The target was a heme-binding protein from Pseudomonadota.

Target sequence: MTGRSRLFGGLALAVMLPATGANAAQELTLDMAETMADACYARAVEAGWLPVNITILDDGGNLKYFRRMDDAFIGSIQISQLKAKTSAMLPFSTRFVGDEIAYKDPAKPHGIQHVPGVVVFPGGLPIKLADGTPIGSIGISGATADQDEECAQAAIDAIADALQ

Starting binder sequence: MLSEEEKDYVIAMAIAGAGVLYIDDLSEEKRKELFDEIDEAGETLESAVEIVKKHIPNFDLEKFGKFLLKRAKFFDPKFENEIKELLKKNS

The predicted pose of the binder on its target:
Amino acid sequence: MTGRSRLFGGLALAVMLPATGANAAQELTLDMAETMADACYARAVEAGWLPVNITILDDGGNLKYFRRMDDAFIGSIQISQLKAKTSAMLPFSTRFVGDEIAYKDPAKPHGIQHVPGVVVFPGGLPIKLADGTPIGSIGISGATADQDEECAQAAIDAIADALQ
Amino acid sequence: MLSEEEKDYVIAMAIAGAGVLYIDDLSEEKRKELFDEIDEAGETLESAVEIVKKHIPNFDLEKFGKFLLKRAKFFDPKFENEIKELLKKNS
């Protein structure tokens, strides 16, 4: 009985890797982006919305994934990209940027909308870890602005477990 | 002296940092005051940071500066060096 638990201290060590690796900044993976796009796609089809363009950027604002639903309005391709870029640069929803920053006081419009590429209507959302760390963004365009935002939120909800 | 475009970038970076890190610490009225002051007087990186510091009781320059470093590349990479110098000056 020499394999006794008296060496328990040293042996338990090797297997209890610190959660540090699990606490490292998580990156937005392609699998996450595809899951997000599938969820928004499914929501838009189920709801019968006009088709959308789906743009997903990483934390650096680089294109991670793009999907155009059949017949999606081609002018909204760039709009989906600008919504995603806005939520990457300013890690807020594009609704919040519009409502709470740019036009919070309509008599004194904020100059932030002069930053190239900023859009201030709904459909862009930041992708954040549970601790608030931004790891990317999503922009949806093609339906109404509210529907675009709902699509973006469905996409984020679909990967909620991965954002923990 | 920053160009008008560069001033807009400073304003955007400061608003992004203040919003991500501190917006839940401010009432709606205080948020408006902060963002408006950044827009009106955030003419340099240093002045924008001082504005945020003035409005945020528990302001953490190192945390704020690290966040800004991640945002600088969206606007103009030259701000990376300016942010690093600001952090060094106050370390």

All structures were predicted, and every binding outcome was computed from their interfaces rather than measured.

## Mutant 1

The edit was arginine 71 to leucine, in the binder's fourth helix, where Arg71 formed a salt bridge with the target's Asp59. The predicted effect was a looser hold than that of the parent, here the starting design. The mutant could not be placed reliably on the target. Leucine offers neither charge nor side-chain hydrogen bonds, so the position probably needed arginine's polar tip.

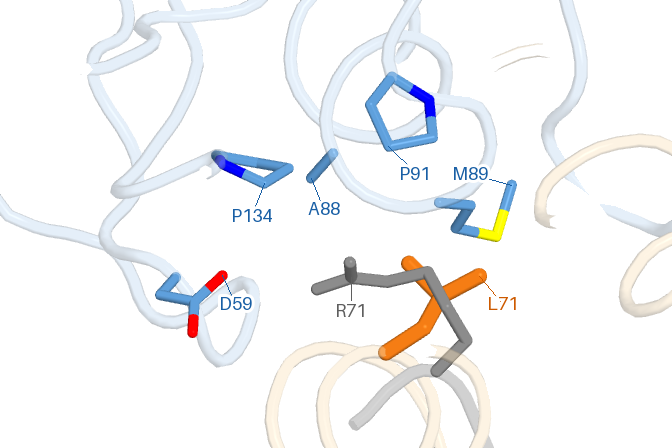
Arginine 71 (gray) to leucine (orange), laid onto the parent's pose, with target residues including Asp59 and Ala88 in blue. Only one of the repeated predictions is pictured each time, with dashes for its possible hydrogen bonds; the text goes by what most predictions agree on, which may be fewer bonds.

## Mutant 2

Phenylalanine 74 to glutamate was combined with phenylalanine 75 to leucine. In the fourth helix, Phe74 lay against the target's Gly60, Gly61, Ala88 and Met89, and Phe75 against its Met89 and Val115. Following these edits, the binder was predicted to bind much less tightly. No dependable pose emerged. Burying a carboxylate against this largely nonpolar patch would be costly, although either edit could have been responsible.

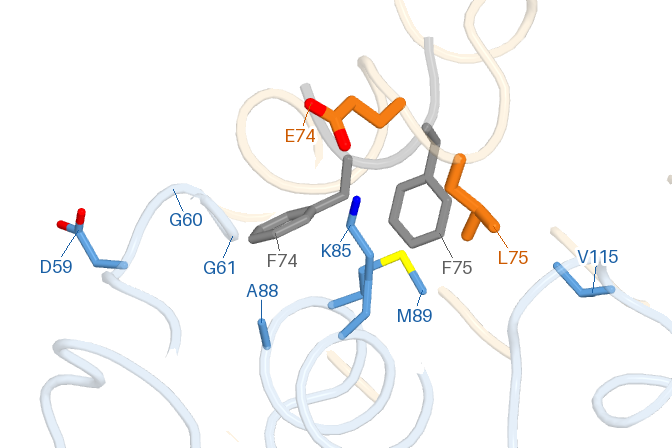
Phenylalanine 74 to glutamate and phenylalanine 75 to leucine, with the target's Gly60, Gly61, Ala88, Met89 and Val115.

## Mutant 3

Alanine 16 to tyrosine accompanied phenylalanine 74 to glutamate. Ala16, in the first helix, rested on the target's Leu90, while Phe74 covered the patch around Gly60 and Met89. With this pair, the modelled hold loosened greatly, and the binder's position became uncertain. Tyrosine may have been too bulky for an alanine site, but the glutamate prevented a separate judgment.

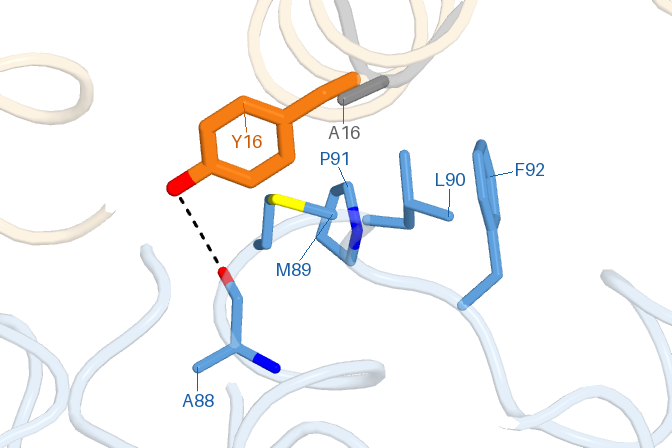
Alanine 16 to tyrosine, near the target's Leu90, Pro91 and Phe92.

## Mutant 4

The edits were phenylalanine 35 to tryptophan and phenylalanine 74 to asparagine. Phe35, in the second helix, contacted the target's Ile101 and made a backbone hydrogen bond to its His110; Phe74 occupied the Gly60 and Met89 patch. When the binder took on both, its predicted engagement was severely impaired, leaving no trustworthy arrangement to inspect. The larger ring might have crowded Ile101, or the short polar amide might have covered the patch poorly.

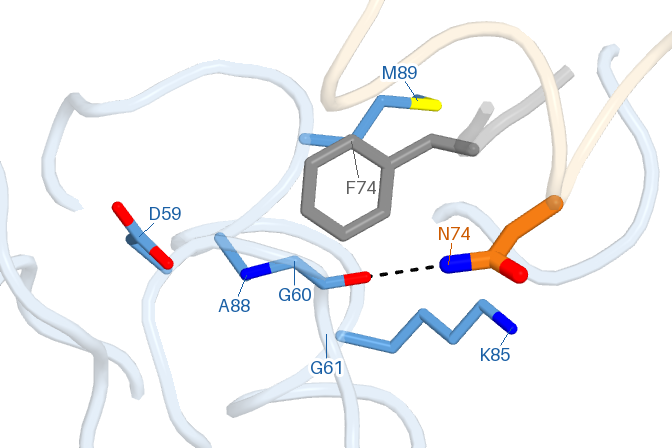
Phenylalanine 74 to asparagine, with the target's Gly60, Gly61, Ala88 and Met89.

## Mutant 5

Alanine 12 to tyrosine was paired with phenylalanine 75 to leucine. From the first helix, Ala12 grazed the target's Leu90, Ile112 and Val115, while Phe75 met its Met89 and Val115. The computed effect was a far looser hold, without a well-defined complex. Alanine's light contacts need not have meant spare room for a ring, although the smaller side chain at 75 could also explain the loss.

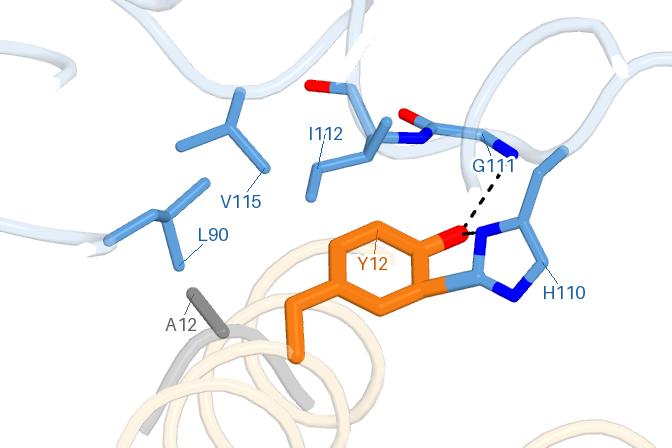
Alanine 12 to tyrosine, among the target's Leu90, Ile112 and Val115.

## Mutant 6

Alanine 16 to lysine alone replaced the methyl group resting on the target's Leu90. Following this edit, the binder was expected to bind much less tightly. Its placement was unresolved. Lysine adds both length and charge; together with the earlier tyrosine mutant, the result suggested a snug, nonpolar site suited to a small residue.

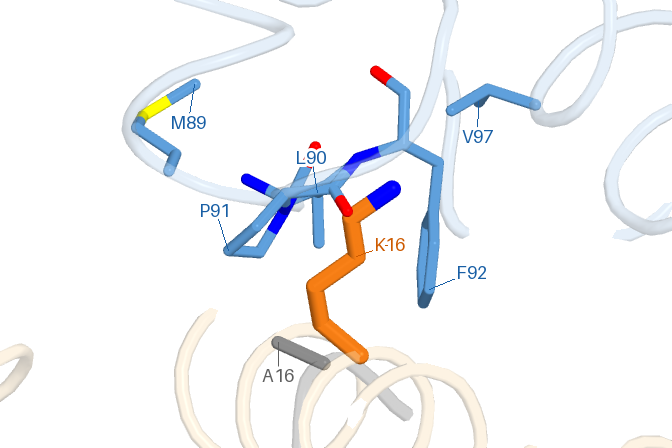
Alanine 16 to lysine, laid onto the parent's pose near the target's Leu90, Pro91 and Phe92.

## Mutant 7

Isoleucine 11 to glutamine was made with phenylalanine 75 to methionine. Ile11, in the first helix, only brushed the target's His110, whereas Phe75 leaned on its Met89 and Val115. With these edits, the predicted hold loosened sharply, and no reliable binding geometry remained. Every replacement of Phe75 had fared badly, hinting that its ring mattered, but each had come with another edit.

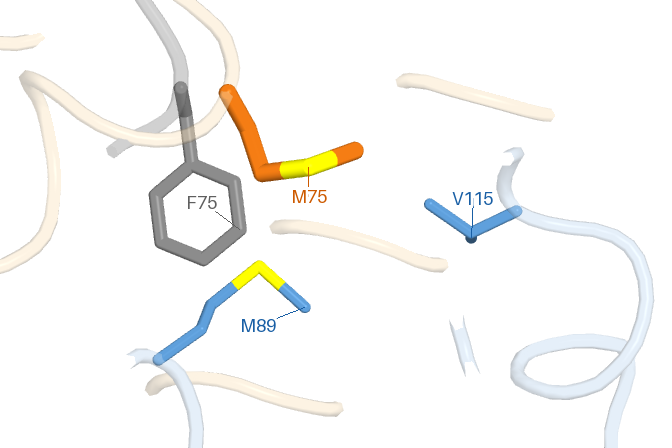
Phenylalanine 75 to methionine, beside the target's Met89 and Val115.

## Mutant 8

The edits were isoleucine 15 to valine and asparagine 58 to aspartate. Ile15, in the first helix, contacted the target's Ile101; Asn58, in a binder loop, had no consistent target partner. Once the binder carried both, its modelled engagement was greatly impaired and its pose doubtful. Valine is a carbon shorter and may have left a gap against Ile101, though an indirect effect of the new loop charge could not be excluded.

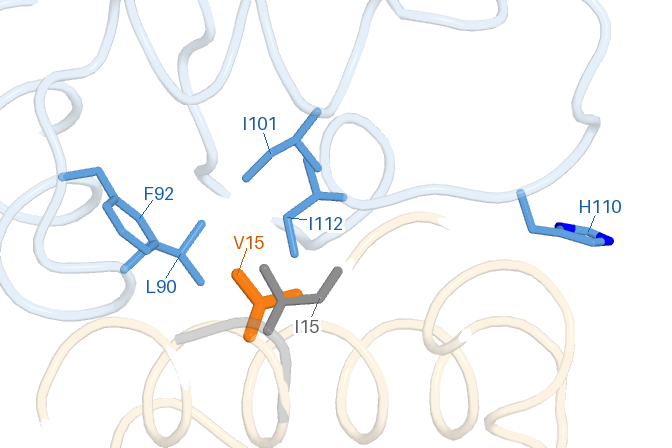
Isoleucine 15 to valine, with the target's Leu90, Phe92, Ile101 and Ile112.

## Mutant 9

Glycine 19 to alanine altered a first-helix position in marginal contact with the target's Phe92. The predicted effect was a looser hold. The model did not settle on a convincing complex. Alanine usually stabilizes a helix relative to glycine, so the loss suggested that there was little room for even a methyl group.

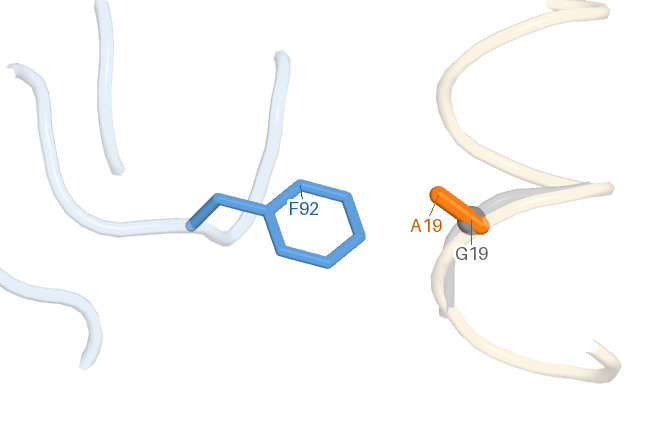
Glycine 19 to alanine, next to the target's Phe92.

## Mutant 10

Glutamate 5 to isoleucine was combined with lysine 32 to histidine. Glu5, early in the first helix, skimmed the target's Pro116, and Lys32, in the second, lay against its Lys104. Following these edits, the binder was predicted to bind more tightly, and this mutant became the parent.

Ile5 now nestled against Pro116. His32 retained the Lys104 contact and hydrogen-bonded to the target's Glu100, although the binder's Glu28 lost its salt bridge to Lys104. Better nonpolar contact with the proline and relief of repulsion between lysines were both plausible causes, and neither edit was tested alone.

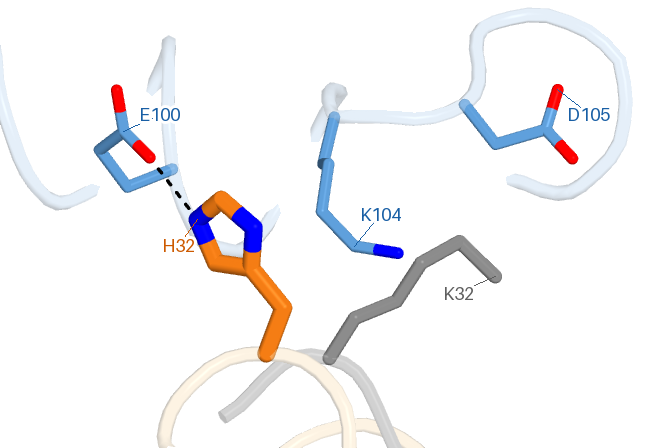
Lysine 32 to histidine, with the target's Glu100, Lys104 and Asp105.

## Mutant 11

Phenylalanine 74 to methionine replaced the ring lying over the target's Gly60, Gly61, Ala88 and Met89. With this edit, the computed hold tightened, and the mutant was carried forward as the parent.

Met74 kept Gly60, Ala88 and Met89 but not Gly61, and the binder's Phe75 lost contact with the target's Val115. The contacts therefore did not explain the gain. A flexible, hydrophobic chain may have fitted the patch better than a rigid ring, while avoiding the polarity of glutamate or asparagine.

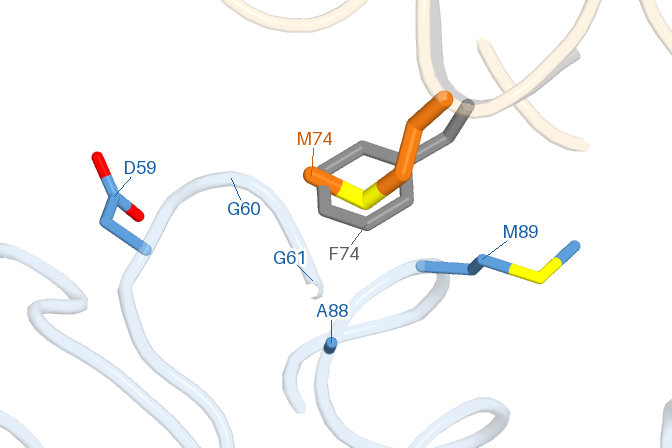
Phenylalanine 74 to methionine, against the target's Gly60, Gly61, Ala88 and Met89.

## Mutant 12

The edit was arginine 71 to glutamine. In the current parent, Arg71 hydrogen-bonded to the backbone of the target's Ala88. When the binder took on glutamine, its predicted engagement was severely impaired, and no credible pose was found. Glutamine can donate hydrogen bonds but, like leucine, is shorter and uncharged, suggesting that arginine's reach or charge was needed.

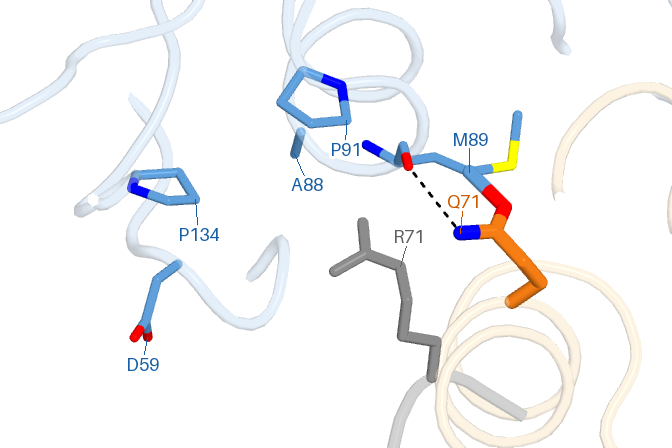
Arginine 71 to glutamine, near the target's Asp59, Ala88 and Met89.

## Mutant 13

Methionine 74 to arginine changed the side chain contacting the target's Gly60, Ala88 and Met89. The modelled effect was a much looser hold, with the binder's placement left uncertain. Despite the target's nearby Asp59, a positive charge fared badly, as had the mutants carrying glutamate or asparagine here. The patch apparently preferred a hydrophobic partner.

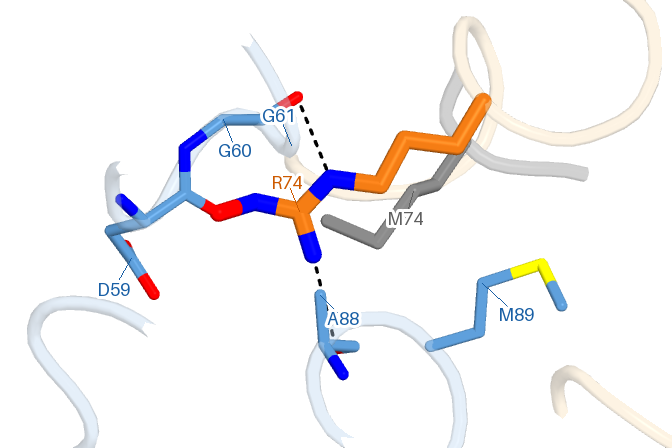
Methionine 74 to arginine, with the target's Asp59, Gly60, Ala88 and Met89.

## Mutant 14

Aspartate 39 to histidine altered a second-helix residue that touched the target's His110 and hydrogen-bonded to the backbone of its Gly111. Following this edit, the binder was predicted to bind about as tightly as the parent, which was retained. His39 lay against His110 and Gly111 without that hydrogen bond, and the binder's Phe35 lost its backbone bond to His110. The ring's packing may have offset these losses.

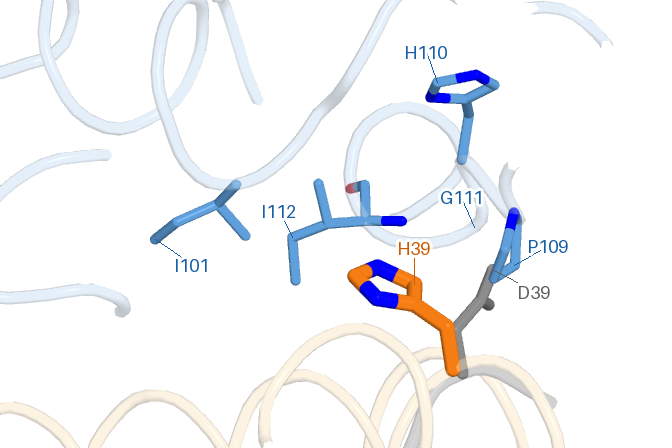
Aspartate 39 to histidine, beside the target's His110 and Gly111.

## Mutant 15

Aspartate 36 to glutamate lengthened a second-helix side chain that made only slight contact with the target's His110. With this edit, the predicted hold tightened, and the mutant replaced the parent. Glu36 formed a salt bridge with Lys108 in a target loop, while the binder's His32 lost its hydrogen bond to the target's Glu100. The extra methylene probably brought the same charge within reach of the lysine.

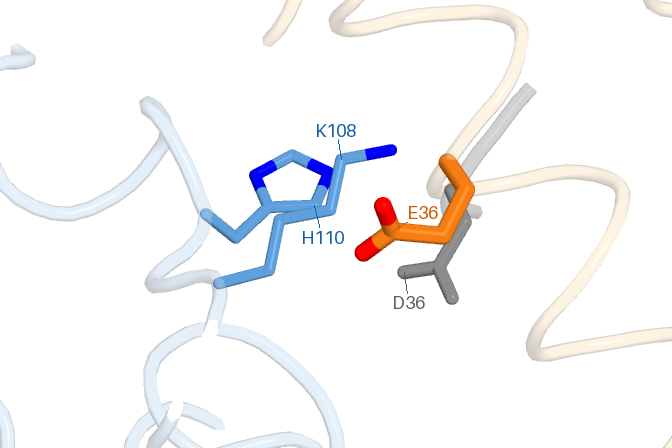
Aspartate 36 to glutamate, with the target's Lys108 and His110.

## The resulting design

The best design overall was mutant 15, carrying glutamate 5 to isoleucine, lysine 32 to histidine, aspartate 36 to glutamate and phenylalanine 74 to methionine. Its interface was modelled with confidence, and its predicted binding was far stronger than that of the starting design.

Final binder sequence: MLSEIEKDYVIAMAIAGAGVLYIDDLSEEKRHELFEEIDEAGETLESAVEIVKKHIPNFDLEKFGKFLLKRAKMFDPKFENEIKELLKKNS

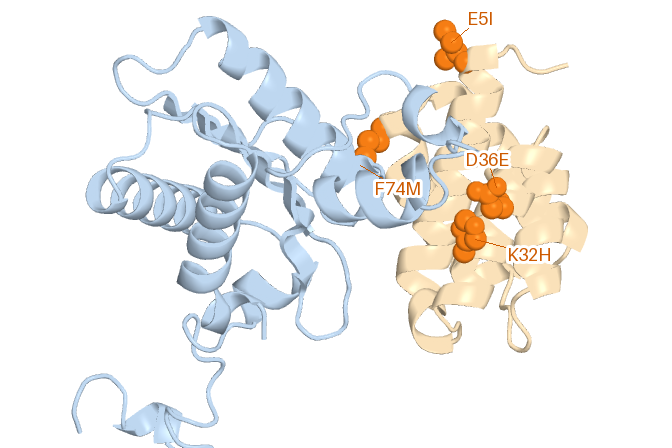
The final complex, with the target pale blue, the binder pale orange and side chains differing from the start as orange spheres.

The predictions favored closely fitted nonpolar contacts. On the binder's first helix, Ile5 and Tyr9 covered the target's Pro116, Ala12 met Val115, Ile15 met Ile101, and Ala16 met Leu90. On the fourth, flexible, hydrophobic Met74 suited the target's Gly60, Gly61, Ala88 and Met89, with Phe75 also against Met89 and long, charged Arg71 bonded to the Ala88 backbone.

On the binder's second helix, Phe35 lay against the target's Ile101, and acidic side chains complemented the target's lysines: Glu28, its bridge restored, paired with Lys104, and Glu36 and Glu40 with Lys108. Histidine served at position 32, and position 39 accepted aspartate or histidine.

Single edits argued against enlarging the binder's Ala16 or Gly19, replacing Arg71 with a shorter neutral residue, or putting a positive charge at 74. Paired edits, less conclusively, disfavored other polar residues at 74, more bulk at 12 or 35, a shorter chain at 15 and loss of the ring at 75.